Designing a minibinder against a Brassicaceae C2 domain

The site on this C2 domain-containing protein from Brassicaceae posed a mixed chemical problem. A binder had to satisfy the backbone hydrogen-bonding groups of an exposed strand while accommodating the hydrophobic side chains and the charges of both signs around it. All structures and effects on binding described here were inferred by computation, and none was observed experimentally.

Target sequence: MTKSLEIHITSAEGLKVNKKLIKQNTFAVVKIGEKSLPSNLNLSGGENSNPTWNYKTETEIDILLQFIFIEVFYRTGSGRDKKIGEAKIPTNDFMGRYSPQGHLNILSYRLRDEYGDKCGIVNVSIMVKPNSSEYGDCSSEVRTESLPCIDGYGGRIVTGVPVWCVMRQQS

Starting binder, 83 residues: GATLEFKGDDSRLIIDIFYDKDDDDDESLTFQITYQKKGKILPFNVRYQDEFDPGERIKKIQKTLKIVKKIVPDFDINFEFIQ

Backbone model:
Amino acid sequence: MTKSLEIHITSAEGLKVNKKLIKQNTFAVVKIGEKSLPSNLNLSGGENSNPTWNYKTETEIDILLQFIFIEVFYRTGSGRDKKIGEAKIPTNDFMGRYSPQGHLNILSYRLRDEYGDKCGIVNVSIMVKPNSSEYGDCSSEVRTESLPCIDGYGGRIVTGVPVWCVMRQQS
Amino acid sequence: GATLEFKGDDSRLIIDIFYDKDDDDDESLTFQITYQKKGKILPFNVRYQDEFDPGERIKKIQKTLKIVKKIVPDFDINFEFIQ
Repeated sequence: MTKSLEIHITSAEGLKVNKKLIKQNTFAVVKIGEKSLPSNLNLSGGENSNPTWNYKTETEIDILLQFIFIEVFYRTGSGRDKKIGEAKIPTNDFMGRYSPQGHLNILSYRLRDEYGDKCGIVNVSIMVKPNSSEYGDCSSEVRTESLPCIDGYGGRIVTGVPVWCVMRQQS
Repeated sequence: GATLEFKGDDSRLIIDIFYDKDDDDDESLTFQITYQKKGKILPFNVRYQDEFDPGERIKKIQKTLKIVKKIVPDFDINFEFIQ
């Protein structure tokens, strides 16, 4: 049994190898089971090693698969590809109980090298595409009606974190 | 978890915030966002996985509010610094 995914590999941040920032000639590869889906090559070095790919793809994923991987590489002047690191993404983060189909999941995950050391961050968006049939309007209304407002304050503040994130509502 | 709710005339924005830490010191910070306008719902999630230094959670909240502002322009959600 498979589901269709829309995957956007947006960008990375702080890519480095041996403490040296990698500024150009980077690409990412999505690993889903035995599939490998490479992005375009980013030729222009973003300052601060923050390439943008904005690579979009669609693929199918086995619903039993528990992890996917985003690998990031750079290409040397001699044309060899060298892996900078990878991010391990639990599939539950984008198709689990709290990530129903049609929900956009914006993920910002740590890249680690072969030694387990931090080597950057990768930004990706993943959505399980709605079933082909779709529609979906009645189920949207049902979910709307069943979505509880935990507490119904206009602009209210919730404890446990610094309160400054609740201060402004301009409409 | 924590919940933030914002209400407009015919719109509503709910942000549920979850923190989780595995035994390997990997941490996740999840924002489940529900935007409702005129009876239509736009749900989306923002999730970070990293090891967070002190104060890093605040930075992720700030980053998430910027993402929300781009997706849901009805609410001008500013992170106000009172220093």

In the starting model, the binder's fourth strand paired with target residues L104 to R110 through the backbones of N45, R47 and Q49. Each mutant was compared with the parent sequence, meaning the best design up to that point. Mutations always refer to the binder.

The first mutant combined N45H and I71A. N45 had hydrogen-bonded to target S99, N105 and the backbone of Y98, while helical I71 had only grazed target I106. The pair was predicted to be severely damaging. No reliable binding geometry emerged, so new contacts could not be assigned. A histidine ring may have fitted poorly where the small amide had bonded, although alanine could also have loosened the helix.

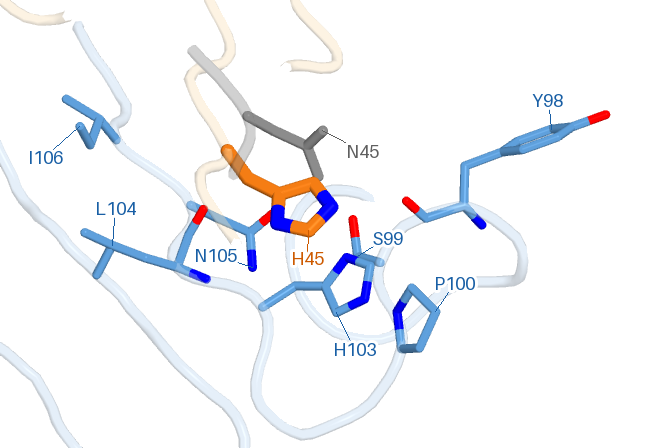
N45H, overlaid on the parent's pose near target Y98, S99 and N105, with the old side chain gray, the new one orange and target residues blue. Only one of the repeated predictions is pictured each time, with dashes for its possible hydrogen bonds; a bond that most other predictions lack is treated as absent in the text.

F44M and R47N both altered the pairing strand. F44 had rested against target L104, and R47 had formed a salt bridge with target D93 while lying against L107 and Y109. The predicted effect was strongly negative, and the binder could not be placed with confidence. Asparagine lacks arginine's charge and reach, and methionine lacks phenylalanine's flat ring, so either loss could have contributed.

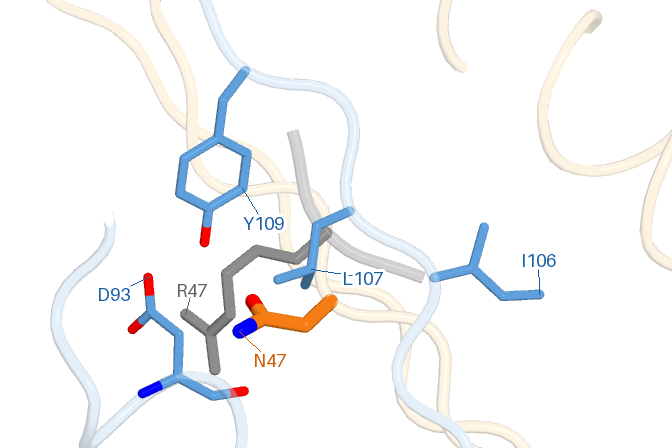
R47N, overlaid on the parent's pose beside target D93, L107 and Y109.

A2L, in the first strand, and I61V, in the helix, replaced residues with no steady hold on the target. They were predicted to be tolerated, with about no net change, and were not kept. In a shifted pose, L2 met target M167 and binder E51 gained a backbone hydrogen bond to target K118. However, the salt bridges from binder D26 to target R112 and from E51 to K118 disappeared. The gains and losses may have offset each other.

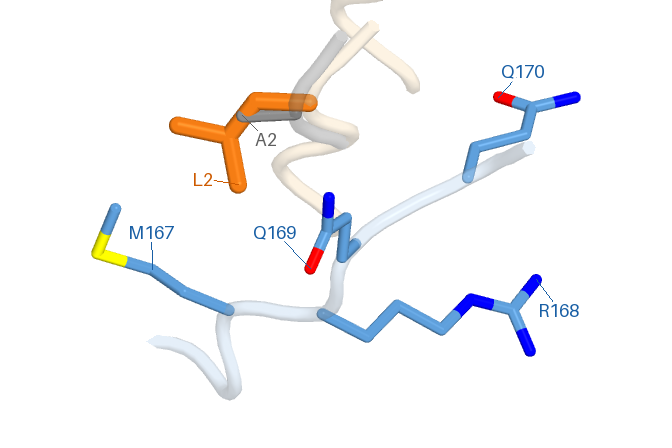
A2L near target M167, with the old binder overlaid on the new pose.

The next mutant carried D22R in the second strand and V72I in a loop, where neither original residue had made a lasting target contact. It was expected to enhance affinity and became the parent sequence. R22 formed a salt bridge with target D93, while I72 stayed out of contact. As the pose shifted, binder Q32 and Q49 gained hydrogen bonds to the target backbone at Y98 and R110, and D26 and E51 changed partners as in the previous mutant. Replacing a negative charge with a long, positive side chain near D93 plausibly explained the gain, though D22R was never tested alone.

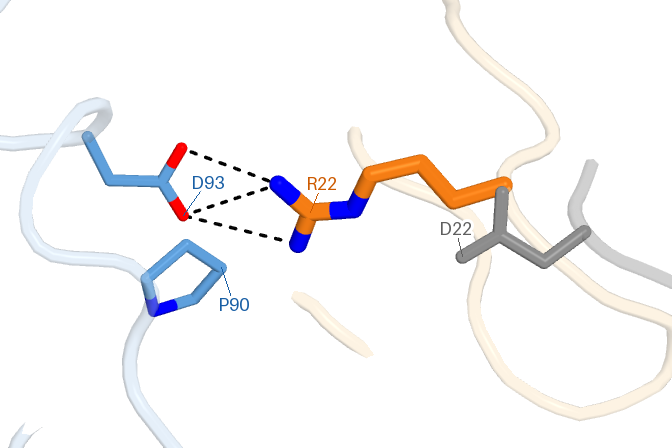
D22R with target P90 and D93.

D50T was paired with D76E. D50, at the end of the pairing strand, had formed salt bridges with target R110 and K118, whereas loop residue D76 had no regular partner. This mutant was expected to reduce affinity greatly. T50 made no steady contact, and the shifted binder also lost the bridge from E51 to target R112 and some of R47's contacts. E76 gained backbone hydrogen bonding with target G154, but that probably could not make up for removing an acid from a basic patch.

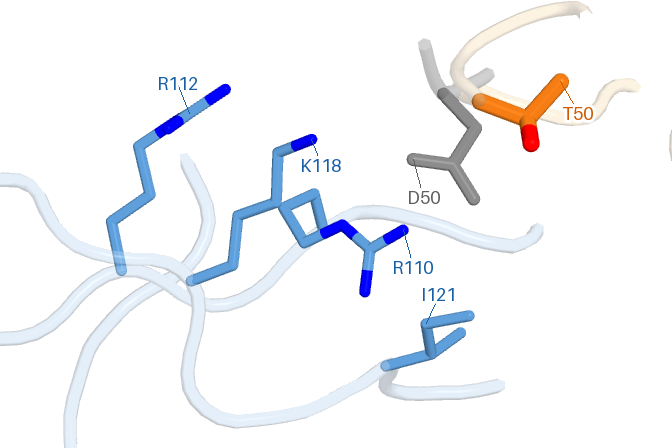
D50T beside target R110, R112 and K118.

I17V and E51M followed. I17, in the second strand, had not engaged the target, while loop residue E51 had bridged to target R112 and bonded through its backbone to K118. The prediction was for heavy damage. Neither new residue held the target, and although binder I67 settled against target I106, the shift cost R22 its salt bridge and Q32 its hydrogen bond. Neutral methionine could not pair with R112, which again suggested that this patch favored acids, though valine may also have disturbed the binder's core.

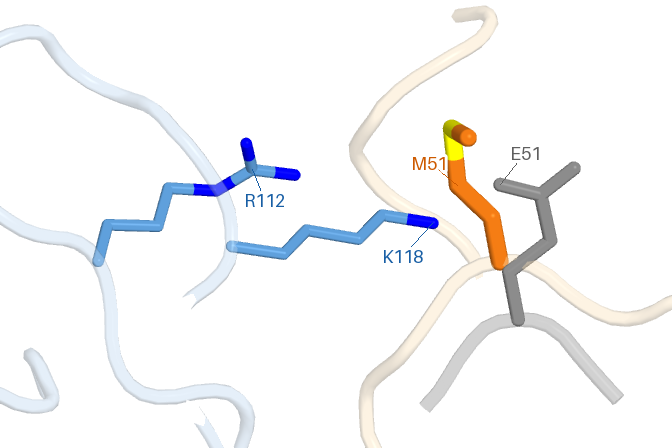
E51M near target R112 and K118.

L42I changed a fourth-strand residue without a steady target contact, and K63R changed a helical lysine that had formed a salt bridge with target E13. Together they were predicted to be advantageous, and both were carried into the parent sequence. R63 kept the bridge and added hydrogen bonds to target S108 and N123. I42 remained out of contact, while a shift brought binder I58 against target W164. Arginine's broad guanidinium group can serve several acceptors at once, which made K63R the likelier cause, although a role for L42I was not excluded.

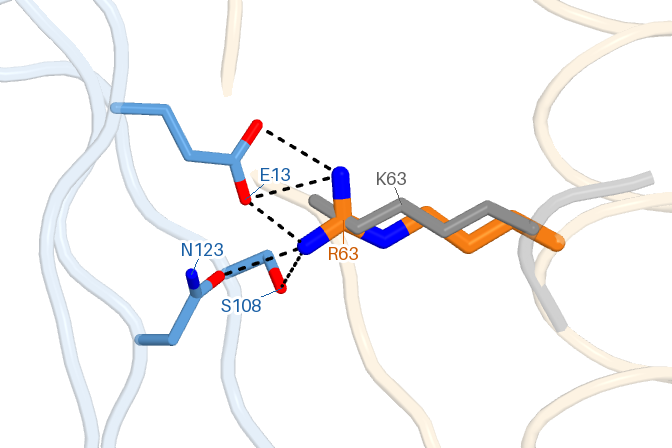
K63R with target E13, S108 and N123, the old binder overlaid on the new pose.

Another mutant joined S28L to Q49L. S28, in the third strand, had no consistent target partner. Q49 had paired with the backbone of target S108 and R110, lain against Y109 and made a further hydrogen bond to the R110 backbone. The predicted effect was markedly negative. The binder adopted a different pose, with L28 brushing target S108 and L49 lying against Y109, R110 and I121, but no longer hydrogen-bonding to R110. The added nonpolar contact apparently did not compensate for the lost polar bonds.

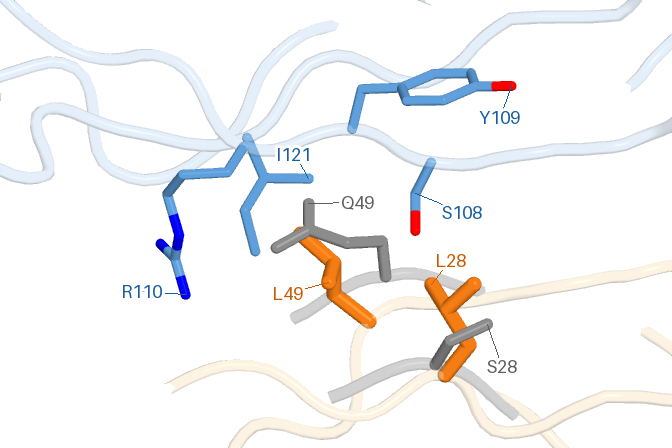
Q49L and S28L near target S108, Y109, R110 and I121, the old binder overlaid on the new pose.

Q49L was also combined with F18I, which replaced a second-strand residue that had made no steady target contact. A large reduction in affinity was expected, and no dependable pose was found. Leucine cannot supply glutamine's side-chain hydrogen bonds, but removing the aromatic ring at position 18 might also have unsettled the fold.

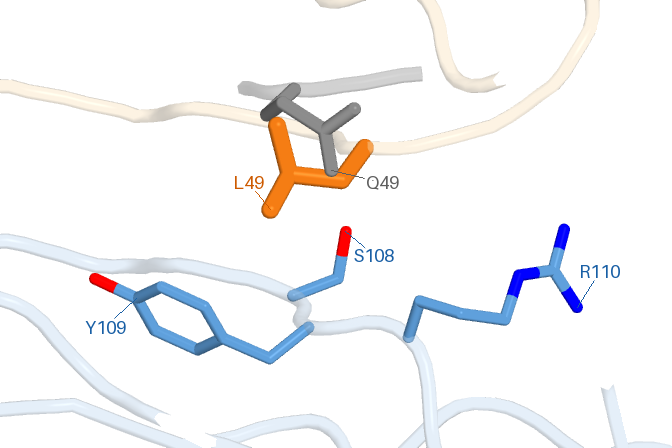
Q49L beside target S108, Y109 and R110.

R47K then accompanied Q49L. Besides its salt bridge and its contacts with target L107 and Y109, the parent's R47 had hydrogen-bonded to the backbone of target D93. This combination was predicted to be highly damaging, and its placement was uncertain. Lysine retained the charge without arginine's flat, branched bonding group, but the presence of Q49L prevented any separate verdict on it.

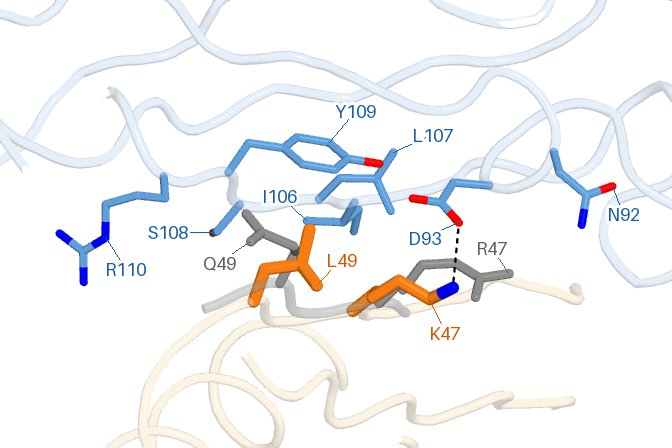
R47K and Q49L near target D93, L107, Y109 and R110.

R57E reversed the charge of a helical residue that had lightly touched target W164, and E80N neutralized a loop residue with no stable target contact. Affinity was expected to fall sharply. The binder took up a different pose in which neither new residue engaged the target. The contacts did not explain a change of this size.

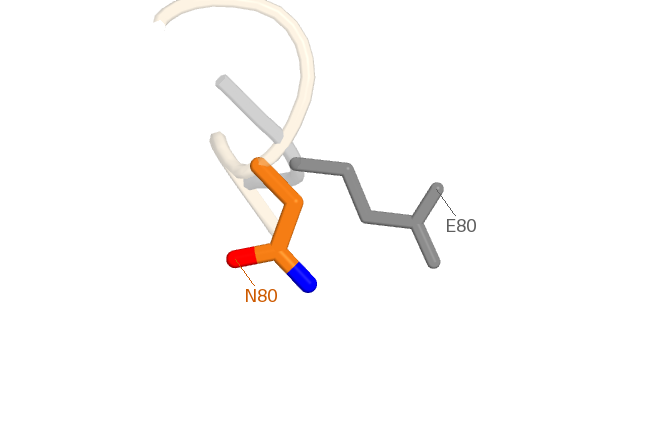
E80N, with the old binder overlaid on the new pose and no target residue close enough to be drawn.

Q32H was tried together with Q49L. From the third strand, Q32 had hydrogen-bonded to the backbone of target Y98. The predicted effect was strongly negative. In a different pose, H32 only skimmed Y98, while L49 kept the strand pairing and the contact with target Y109 but lacked the additional bond to R110. Losing either amide could have mattered. Every mutant containing Q49L had fared much worse in the predictions, which implicated it without isolating it.

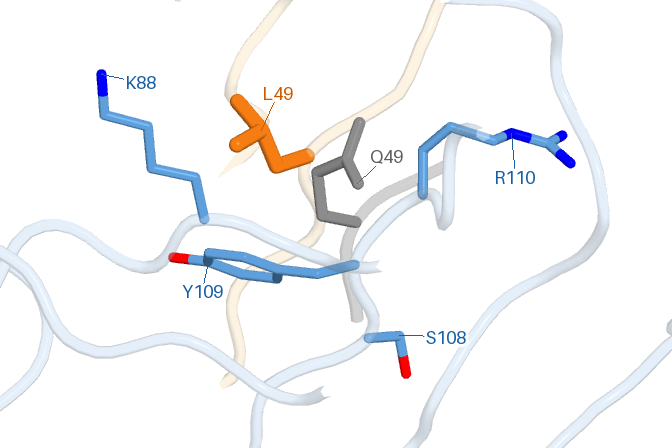
Q49L with target S108, Y109 and R110.

N45L and K69I exchanged polar side chains for hydrophobic ones. In this parent, N45 had hydrogen-bonded to target N105 and the Y98 backbone, and helical K69 had made glancing contact with target L147. The mutant was predicted to be very damaging. Its pose differed, I69 had no steady partner, and L45 retained only the backbone pairing with target L104 and I106. Taken with the histidine result, this suggested that position 45 depended on the particular size and bonding pattern of asparagine.

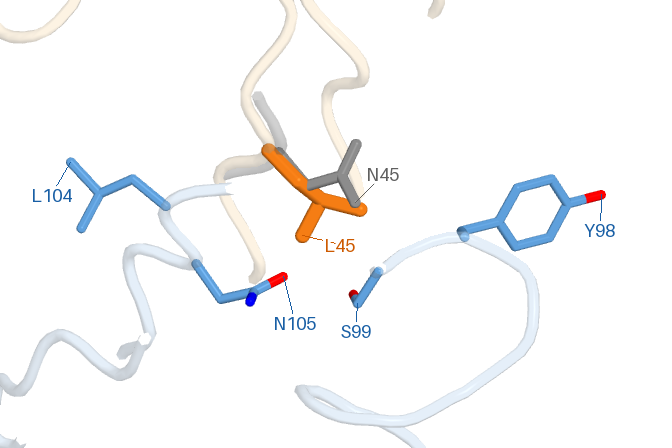
N45L near target Y98, S99, L104 and N105, the old binder overlaid on the new pose.

V46L and I72F enlarged two hydrophobic residues. V46, in the pairing strand, had sat against target I106, while I72 had not engaged the target. The pair was expected to reduce affinity substantially. L46 still touched I106 and F72 found no partner, but the binder lay in a different pose. Leucine is larger than valine and less suited to a strand, so it may have disturbed the fit, although F72 could have crowded the binder itself.

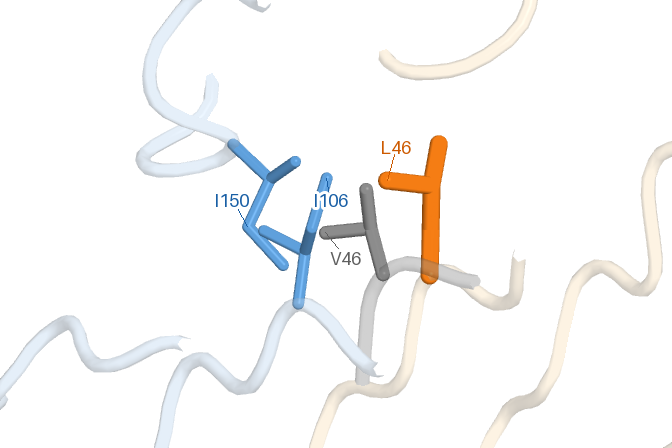
V46L beside target I106 and I150.

K7L was combined with V46Y. K7, in the first strand, had only just reached target G154, and V46 had again been in contact with target I106. The predicted effect was severely negative, and modelling gave no trustworthy arrangement. As with leucine, a larger residue at position 46 may have overfilled the space beside I106, though K7L's share was unknown.

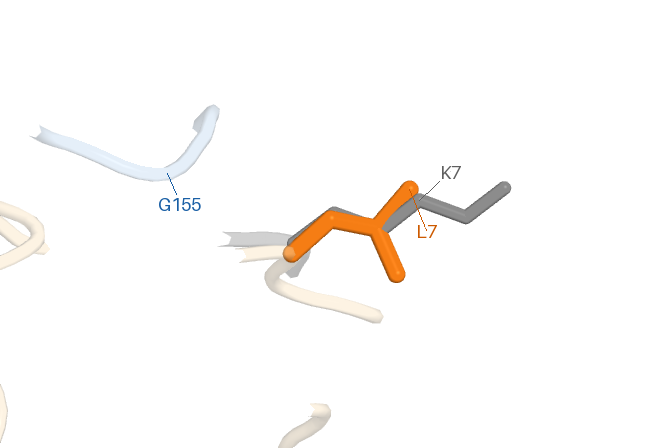
K7L, overlaid on the parent's pose near target G155.

The best design overall carried D22R, L42I, K63R and V72I. It was predicted to bind far better than the starting design, with a confidently modelled interface.

Final sequence: GATLEFKGDDSRLIIDIFYDKRDDDDESLTFQITYQKKGKIIPFNVRYQDEFDPGERIKKIQRTLKIVKKIIPDFDINFEFIQ

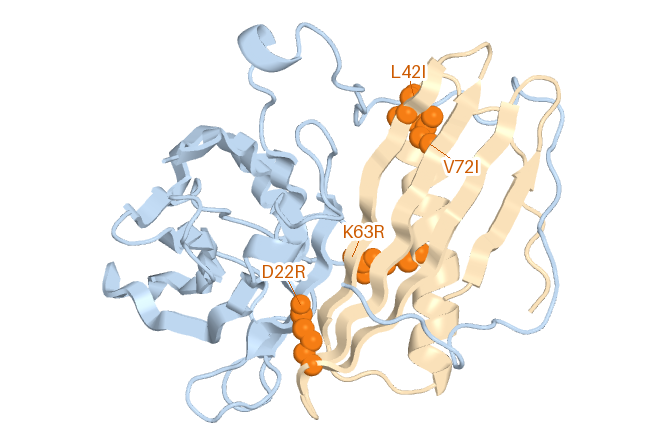
The final complex, with the target pale blue, the binder pale orange and side chains that differ from the start shown as orange spheres.

Because mutations came in pairs, the preferences at individual positions remained inferences. The predictions favored a binder strand paired with target L104 to R110, with asparagine at binder position 45 and glutamine at 49 to add hydrogen bonds, supported by binder Q32 reaching the target Y98 backbone. Hydrophobic cover for target L104 and I106 came from binder F44, a compact V46 and I67, while binder I58 met target W164. The favored charges were arginines at binder positions 22 and 47 facing target D93, arginine at 63 reaching target E13, S108 and N123, and acids at 50 and 51 facing target R110, R112 and K118. The predictions argued against neutralizing those acids, replacing the interface amides with leucine or histidine, shortening R47, or adding bulk at position 46.